A tryptophan sits on a strand of this target, a YokE-like PH domain-containing protein from Clostridia, beside the strand along which a 63-residue minibinder was modelled. All structures and binding effects described here were computed, not measured in a laboratory.

Target sequence: MAIKIYTENFPEKIMEKLFSNHVISQKDDILAVYVNTFLGHINDACIITPEKIIQWINKRNAVERKVLSFKKIKDITYEEKGLYGYINYHLSTKKTFVIKLNRQDGEKFYNLSRETWEKSEE

Starting binder: MKKYYILYLRSKDSGGSGSNFSEDEADYYVDLYGDPDEAEIIAAKIEAYKADPDYDVRVEELQ

Co-folded model of the target and the binder:
Amino acid sequence: MAIKIYTENFPEKIMEKLFSNHVISQKDDILAVYVNTFLGHINDACIITPEKIIQWINKRNAVERKVLSFKKIKDITYEEKGLYGYINYHLSTKKTFVIKLNRQDGEKFYNLSRETWEKSEE
Amino acid sequence: MKKYYILYLRSKDSGGSGSNFSEDEADYYVDLYGDPDEAEIIAAKIEAYKADPDYDVRVEELQ
């Protein structure tokens, strides 16, 4: 398993896979990509754009693409427990959308999410 | 031919009821898709989302 966060110099093969699987489109400005790969296969990914967070779960027999607009977010908090980092997107409806990432990359992705969300509020 | 669904999830605490709500009322949305031999798995995931007691779910099937 290989886990990476990109904020620039996005690998062409990874971006091609995300485009071909309709995870992202040409109209999306991509600010950050968290990707978890195994044997050339993307198991899951999280993408930050100026307007939204995309979580793609590409398990063997099922594909889910979850999309959360920054307009729905009231706050973003971060905590670490065990091997994982948890980004809590607190929604205006008081529900929480949670993304679980590996601990080594969790805080970096949280900071990127929060910085982008704060800019979207301006 | 792939099966493709959009699920809009709106918190029940937002004061609405049922699955008859506009897309912009949703907290978030989920695209579900896969090959035709994955239809049972996708249907089970849709039922799992509908079973969540905290959310109203609007399901749209796309061609």

That tryptophan was Trp56. Near it, the binder's second strand paired backbone to backbone with the target's Val63, Arg65 and Val67. The binder's helix lay against target residues Asn61, Ala62 and Glu64, while binder aspartates met the target's Leu91, Thr93 and Lys95. Each trial edited the running best, initially the starting binder, and edits always refer to binder positions.

Trial 1 applied D27N/Y33F, which was predicted to strongly disfavor complex formation relative to the running best. On the pairing strand, Asp27 had rested against the target's Leu91 and hydrogen-bonded to Thr93, while Tyr33 had hydrogen-bonded to the target's Trp56 and Asn21 backbone. The edits removed a charge and a hydroxyl, but the variant could not be placed reliably, so neither loss could be singled out.

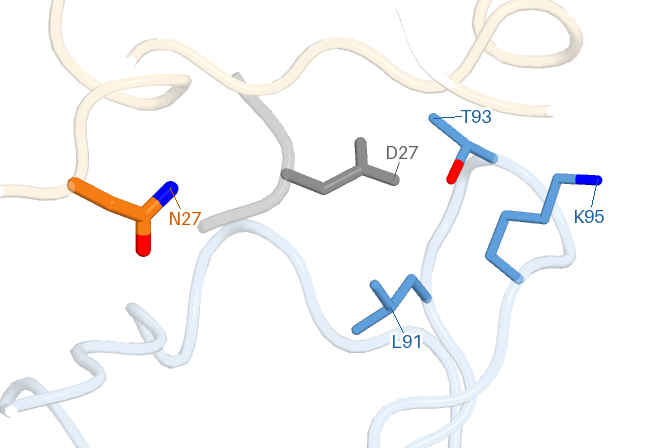
D27N overlaid on the earlier pose, with the old side chain in gray, the new in orange, and target residues Leu91, Thr93 and Lys95 in blue. Here and below, any dashes link polar atoms that lie close in one sampled model; the text counts only contacts that most of the models share.

With D13W/Y29F in trial 2, predicted binding was greatly reduced. The binder's loop residue Asp13 had formed a salt bridge with the target's Lys95, which tryptophan cannot do, and Tyr29 had paired with the target's Val67. No dependable model of the complex emerged, though the lost charge seemed the more disruptive change.

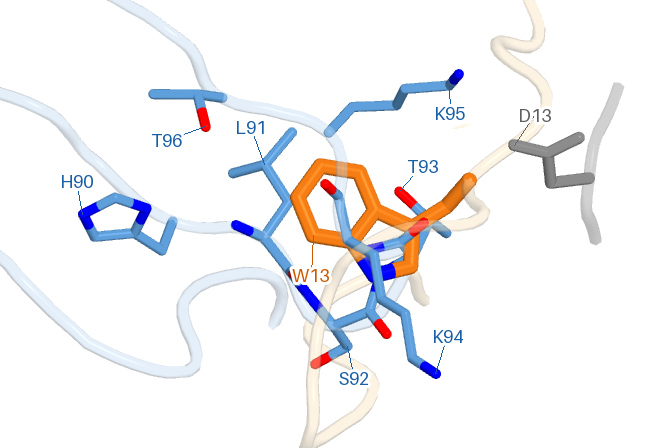
D13W overlaid on the earlier pose, near the target's Thr93, Lys94 and Lys95.

Trial 3 gave a binder with S14A/Y49W, a weaker predicted hit than the running best. Ser14, in a loop, had only grazed the target's Thr93, and alanine made no lasting contact. On the helix, Tyr49 had hydrogen-bonded to the target's Glu64, whereas tryptophan leaned on Lys66 instead, perhaps a poor exchange.

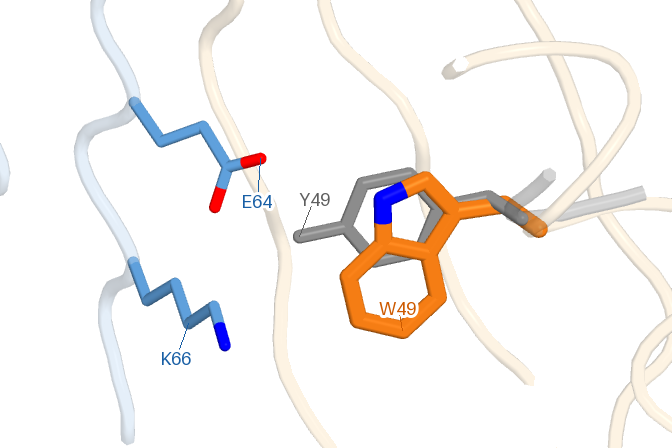
Y49W with the target's Glu64 and Lys66.

After A26Q/Y49F in trial 4, the modelled interface was less stable. Loop position 26 kept its hydrogen bond to the target's Lys72, which used the binder's backbone. Phe49, lacking a hydroxyl, hardly reached the target's Glu64, again suggesting that the tyrosine's hydrogen bond mattered.

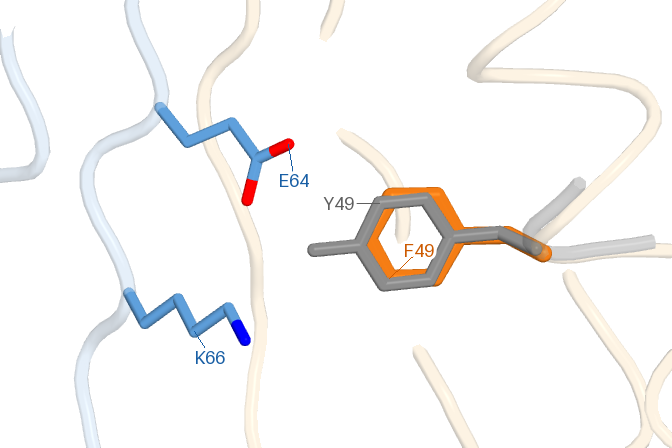
Y49F beside the target's Glu64 and Lys66.

For E25D/L32Q in trial 5, predicted affinity declined steeply from the running best. Loop position 25 only brushed the target's Lys72 with either acid. Gln32 kept the leucine's contact with the target's Glu64 and added a hydrogen bond, and the binder's Tyr4, Val30 and Tyr49 gained packing. These contacts did not explain the decline.

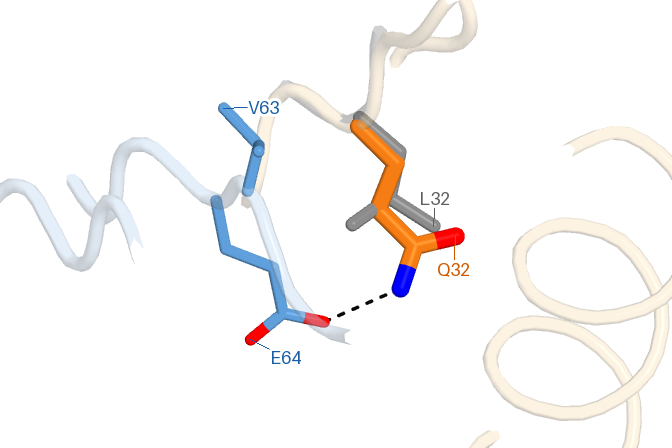
L32Q next to the target's Val63 and Glu64.

In trial 6, D27E/K45D was computed to heavily disfavor complex formation. Asp27, the partner of the target's Thr93, was lengthened, and the helix lost Lys45, which had formed a salt bridge with the target's Glu64. The binding mode became uncertain, but an aspartate facing that glutamate would probably be repelled.

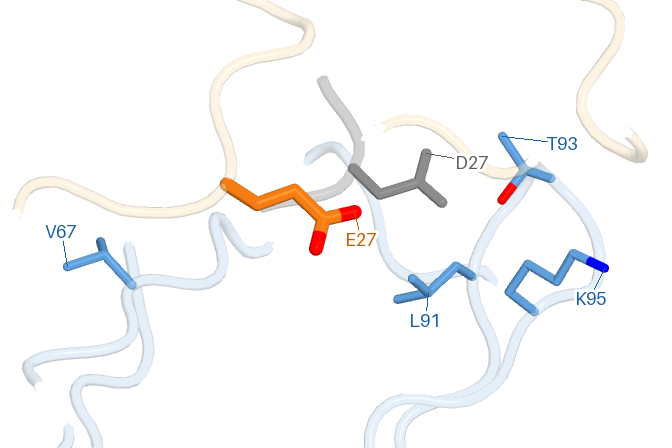
D27E overlaid on the earlier pose, near the target's Leu91, Thr93 and Lys95.

With S11Y/D13K in trial 7, binding was predicted to be much reduced. On the binder's first strand, Tyr11 lay against the target's Thr93 and Lys95 as the serine had. Lys13 lost the aspartate's salt bridge and found no stable partner, as might be expected of a positive charge near the target's Lys95.

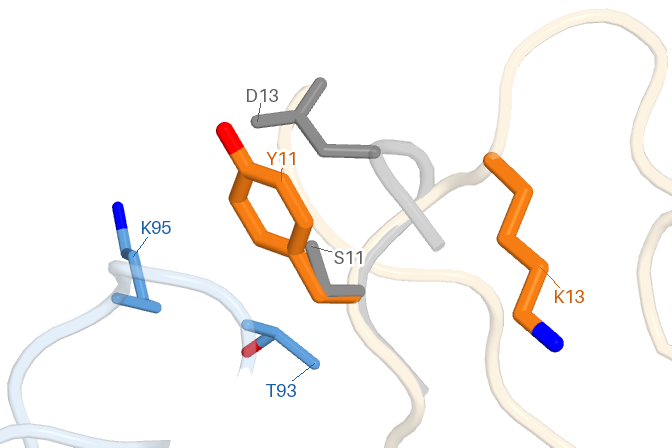
S11Y and D13K with the target's Thr93 and Lys95.

The binder with Y33Q/K45Q, in trial 8, was a comparable predicted hit to the running best, which stayed in place. Gln33 still touched the target's Val63 but lost the hydrogen bonds to Asn21, Trp56 and Val63. Gln45 stayed against the target's Ala62 without the salt bridge to Glu64. The contacts did not explain this tolerance, which suggested that those bonds were not indispensable.

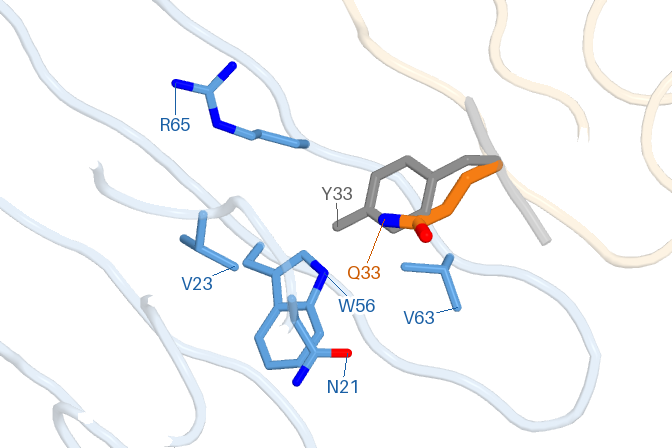
Y33Q among the target's Asn21, Trp56 and Val63.

After D31E/L32I in trial 9, the interface was predicted to be more stable. Glu31 kept the aspartate's backbone pairing and salt bridge with the target's Arg65, and its longer side chain also lay against that arginine. Ile32 touched the target's Glu64 more lightly than leucine had, while the binder's Tyr49 gained packing there. Isoleucine branches close to the backbone, a shape that suits strands, so either edit could have helped. Both were carried forward in the new running best.

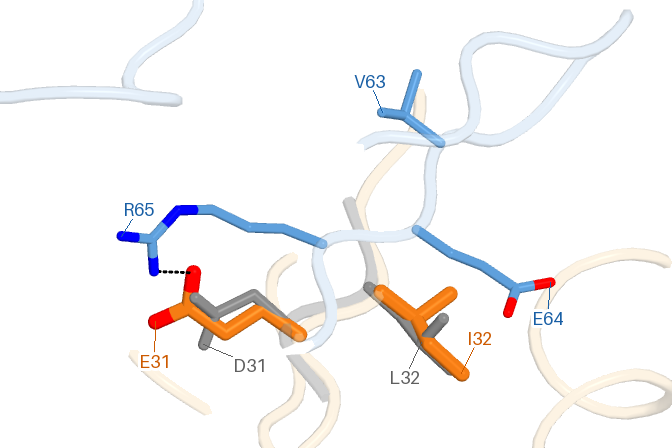
D31E and L32I along the target's Val63, Glu64 and Arg65.

For S11V/Y49F in trial 10, computed affinity fell below the running best. Val11 contacted the target's Leu91 in place of Thr93, and Phe49 again lost the hydrogen bond to Glu64. The binder's Asp27 also lost its hold on Leu91 and Thr93, and its Asp52 replaced Asp13 as a partner of Lys95, so the cost may have arisen in either region.

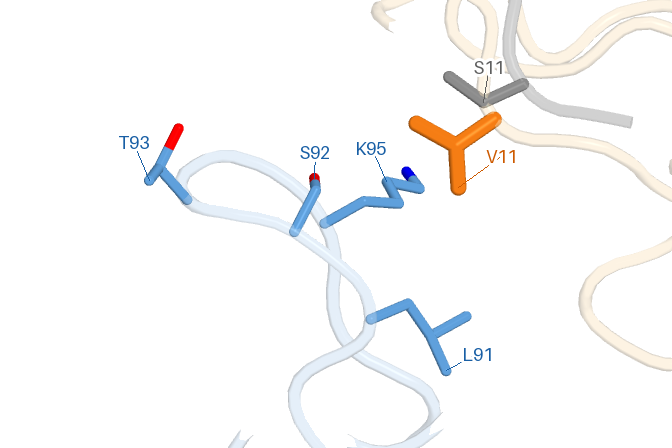
S11V near the target's Leu91, Thr93 and Lys95.

Relative to the running best, V30D/Y33V in trial 11 was predicted to sharply disfavor complex formation. Val30 had rested against the target's Lys66, and Tyr33 had reached across to Trp56. No trustworthy placement was found. Aspartate is a poor strand former and may have unsettled the pairing, despite the nearby positive charge.

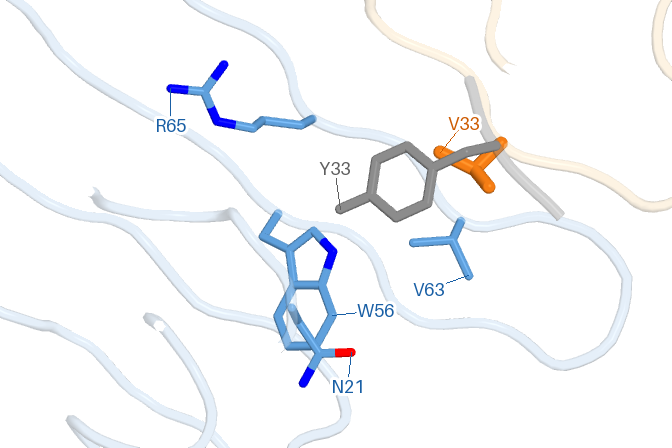
Y33V with the target's Asn21, Trp56 and Val63.

With D13K/I32V in trial 12, modelled binding was reduced. Val32 skimmed the target's Val63 and Glu64 just as isoleucine had, and the binder's Ser11 gained a hydrogen bond to Thr93. Lys13 once more gave up the salt bridge to the target's Lys95, the likelier cause.

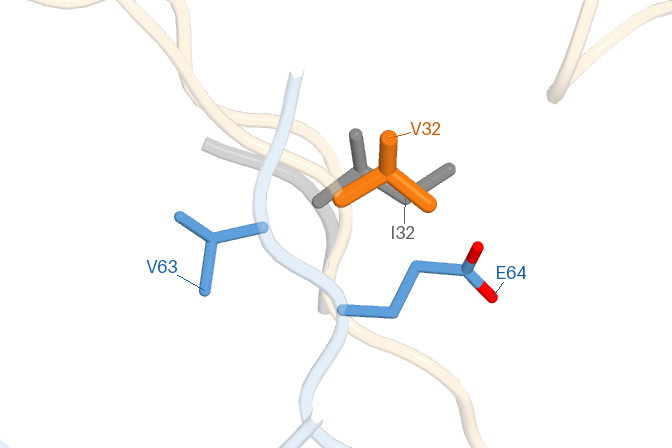
I32V beside the target's Val63 and Glu64.

Trial 13 produced a binder with D27E/V30Y, a far weaker predicted hit than the running best. Both edits enlarged residues of the pairing strand, one facing the target's Leu91 and Thr93, the other its Lys66. Crowding was possible, but the modelled complex was too uncertain to show it.

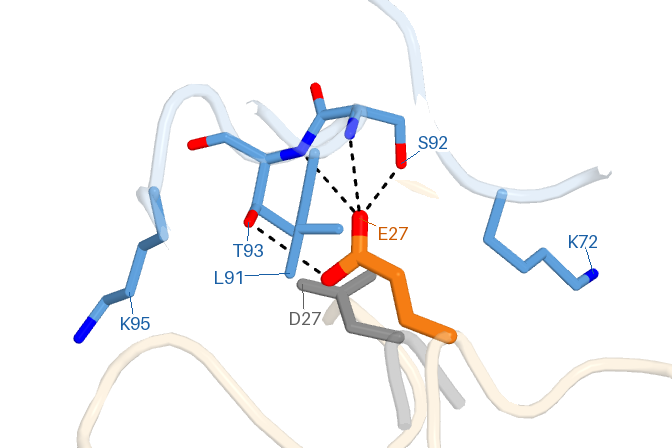
D27E near the target's Lys72, Leu91 and Thr93.

The computed interface after D27E/K45F, in trial 14, was less stable. Glu27 still met the target's Leu91 but lost Thr93, suggesting that aspartate's shorter reach fitted better. Phe45 lay against the target's Lys59 and Ala62, giving up the salt bridge to Glu64. The binder's Ser11 and Asp13 also let go of Lys95, which bridged to the binder's Asp52 instead.

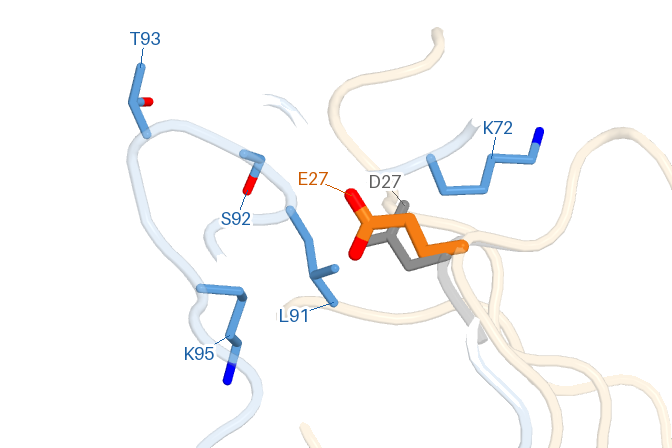
D27E with the target's Leu91, Thr93 and Lys95.

For E25R/Y33L in trial 15, predicted affinity dropped far below the running best. Arg25 remained at the fringe of the target's Lys72, now with a like charge. Leu33 kept the pairing and packing with the target's Val63 but lost the bonds to Asn21 and Trp56. Glutamine had lost those too without evident cost, so charge repulsion or a nonpolar side chain near these polar groups may have mattered more.

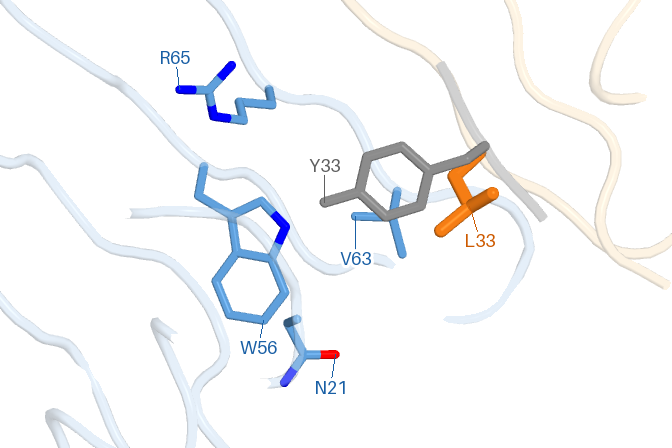
Y33L among the target's Asn21, Trp56 and Val63.

In trial 16, Y28P/Y33H was predicted to severely disfavor complex formation. Tyr28 had covered the target's hydrophobic Leu68 and Phe97, and histidine shortened the binder's reach toward Trp56. The variant had no reliable pose. Proline both removes the aromatic ring and tends to break strands, making it the stronger suspect.

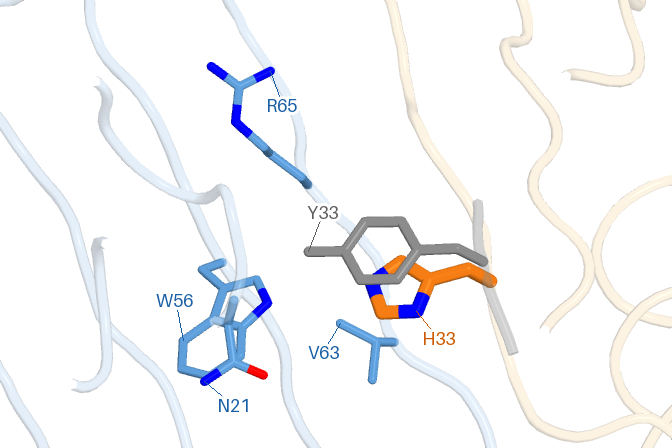
Y33H with the target's Asn21, Trp56 and Val63.

With Y29V/E38D in trial 17, binding was expected to be reduced. Val29 kept the backbone pairing with the target's Val67 but lost the tyrosine's packing against it. In a binder loop, Asp38 hydrogen-bonded to the target's Asn61, which glutamate had only skirted. That gain apparently did not offset the losses, which included the Asp13 salt bridge to the target's Lys95.

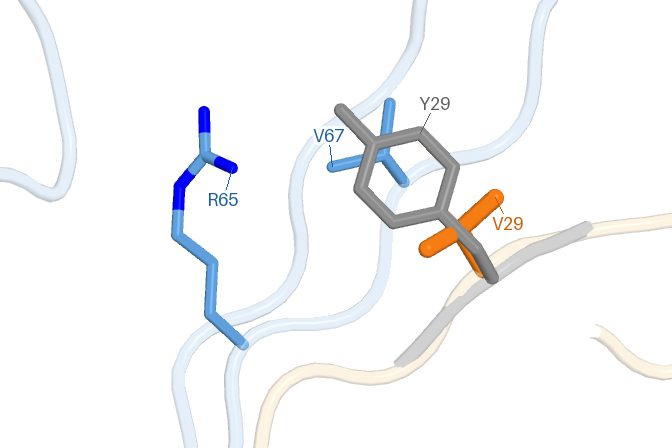
Y29V next to the target's Arg65 and Val67.

The binder with K3L/S19T, in trial 18, was a stronger predicted hit than the running best. Neither position 3, on the first strand, nor position 19, in a loop, held a lasting contact with the target before or after. The binder's Ile42 newly settled against the target's Ala62, so the effect may have been indirect, through the binder's own fold. Both edits were carried forward.

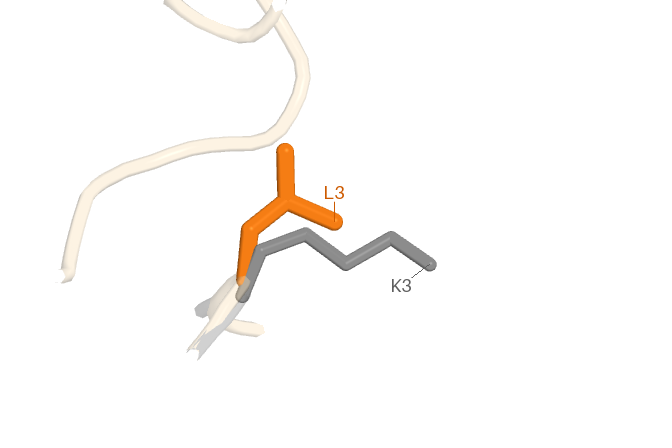
K3L, with no target residue close enough to be drawn.

After Y29S/I32M in trial 19, the modelled interface was much less stable. Like valine, Ser29 preserved the backbone pairing with the target's Val67 but not the packing. Met32 made only the glancing contacts that isoleucine had. The binder's Val30 gained packing on the target's Glu64 as Lys45 lost it. The missing ring at position 29 was a plausible contributor.

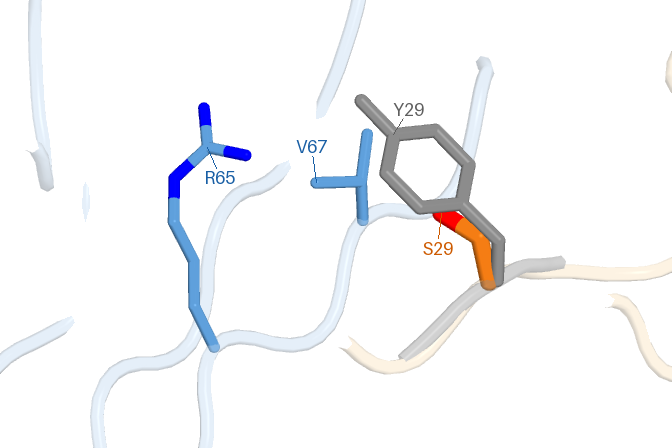
Y29S beside the target's Arg65 and Val67.

The best design overall came from trial 18 and carried K3L/S19T/D31E/L32I. It was predicted to bind far better than the starting binder, with a confidently modelled interface.

Final binder: MKLYYILYLRSKDSGGSGTNFSEDEADYYVEIYGDPDEAEIIAAKIEAYKADPDYDVRVEELQ

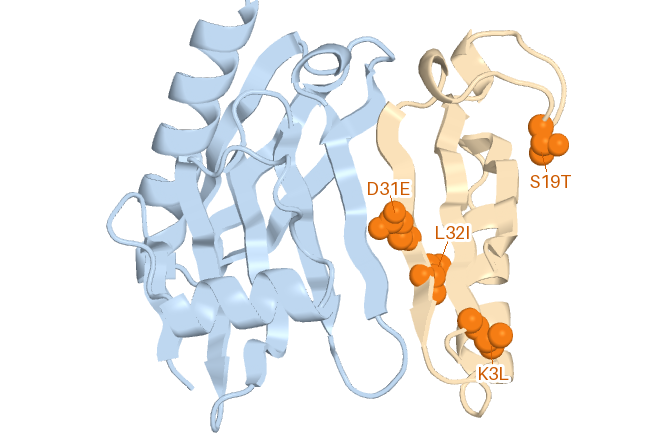
The final complex, with the target in pale blue, the binder in pale orange and side chains that differ from the start as orange spheres.

For this target, the predictions favored an unbroken binder strand pairing with Val63, Arg65 and Val67. Along it, they favored aspartate at 27 for the target's Thr93, tyrosine at 28 over Leu68 and Phe97, tyrosine at 29 against Val67, valine at 30 against Lys66, and glutamate at 31 for Arg65, together with isoleucine at 32. Tyrosine at 33 reached the target's Trp56 and Asn21, although glutamine was tolerated alongside K45Q. On the flanks, they favored an acid at binder position 13 for Lys95, and tyrosine at 49, with lysine or possibly glutamine at 45, near Glu64.

Because edits came in pairs, each preference remains an inference. The predictions argued against like charges facing the target's Lys95 or Glu64, proline or misplaced bulk in the pairing strand, small side chains at 29, and losing the hydroxyl at 49.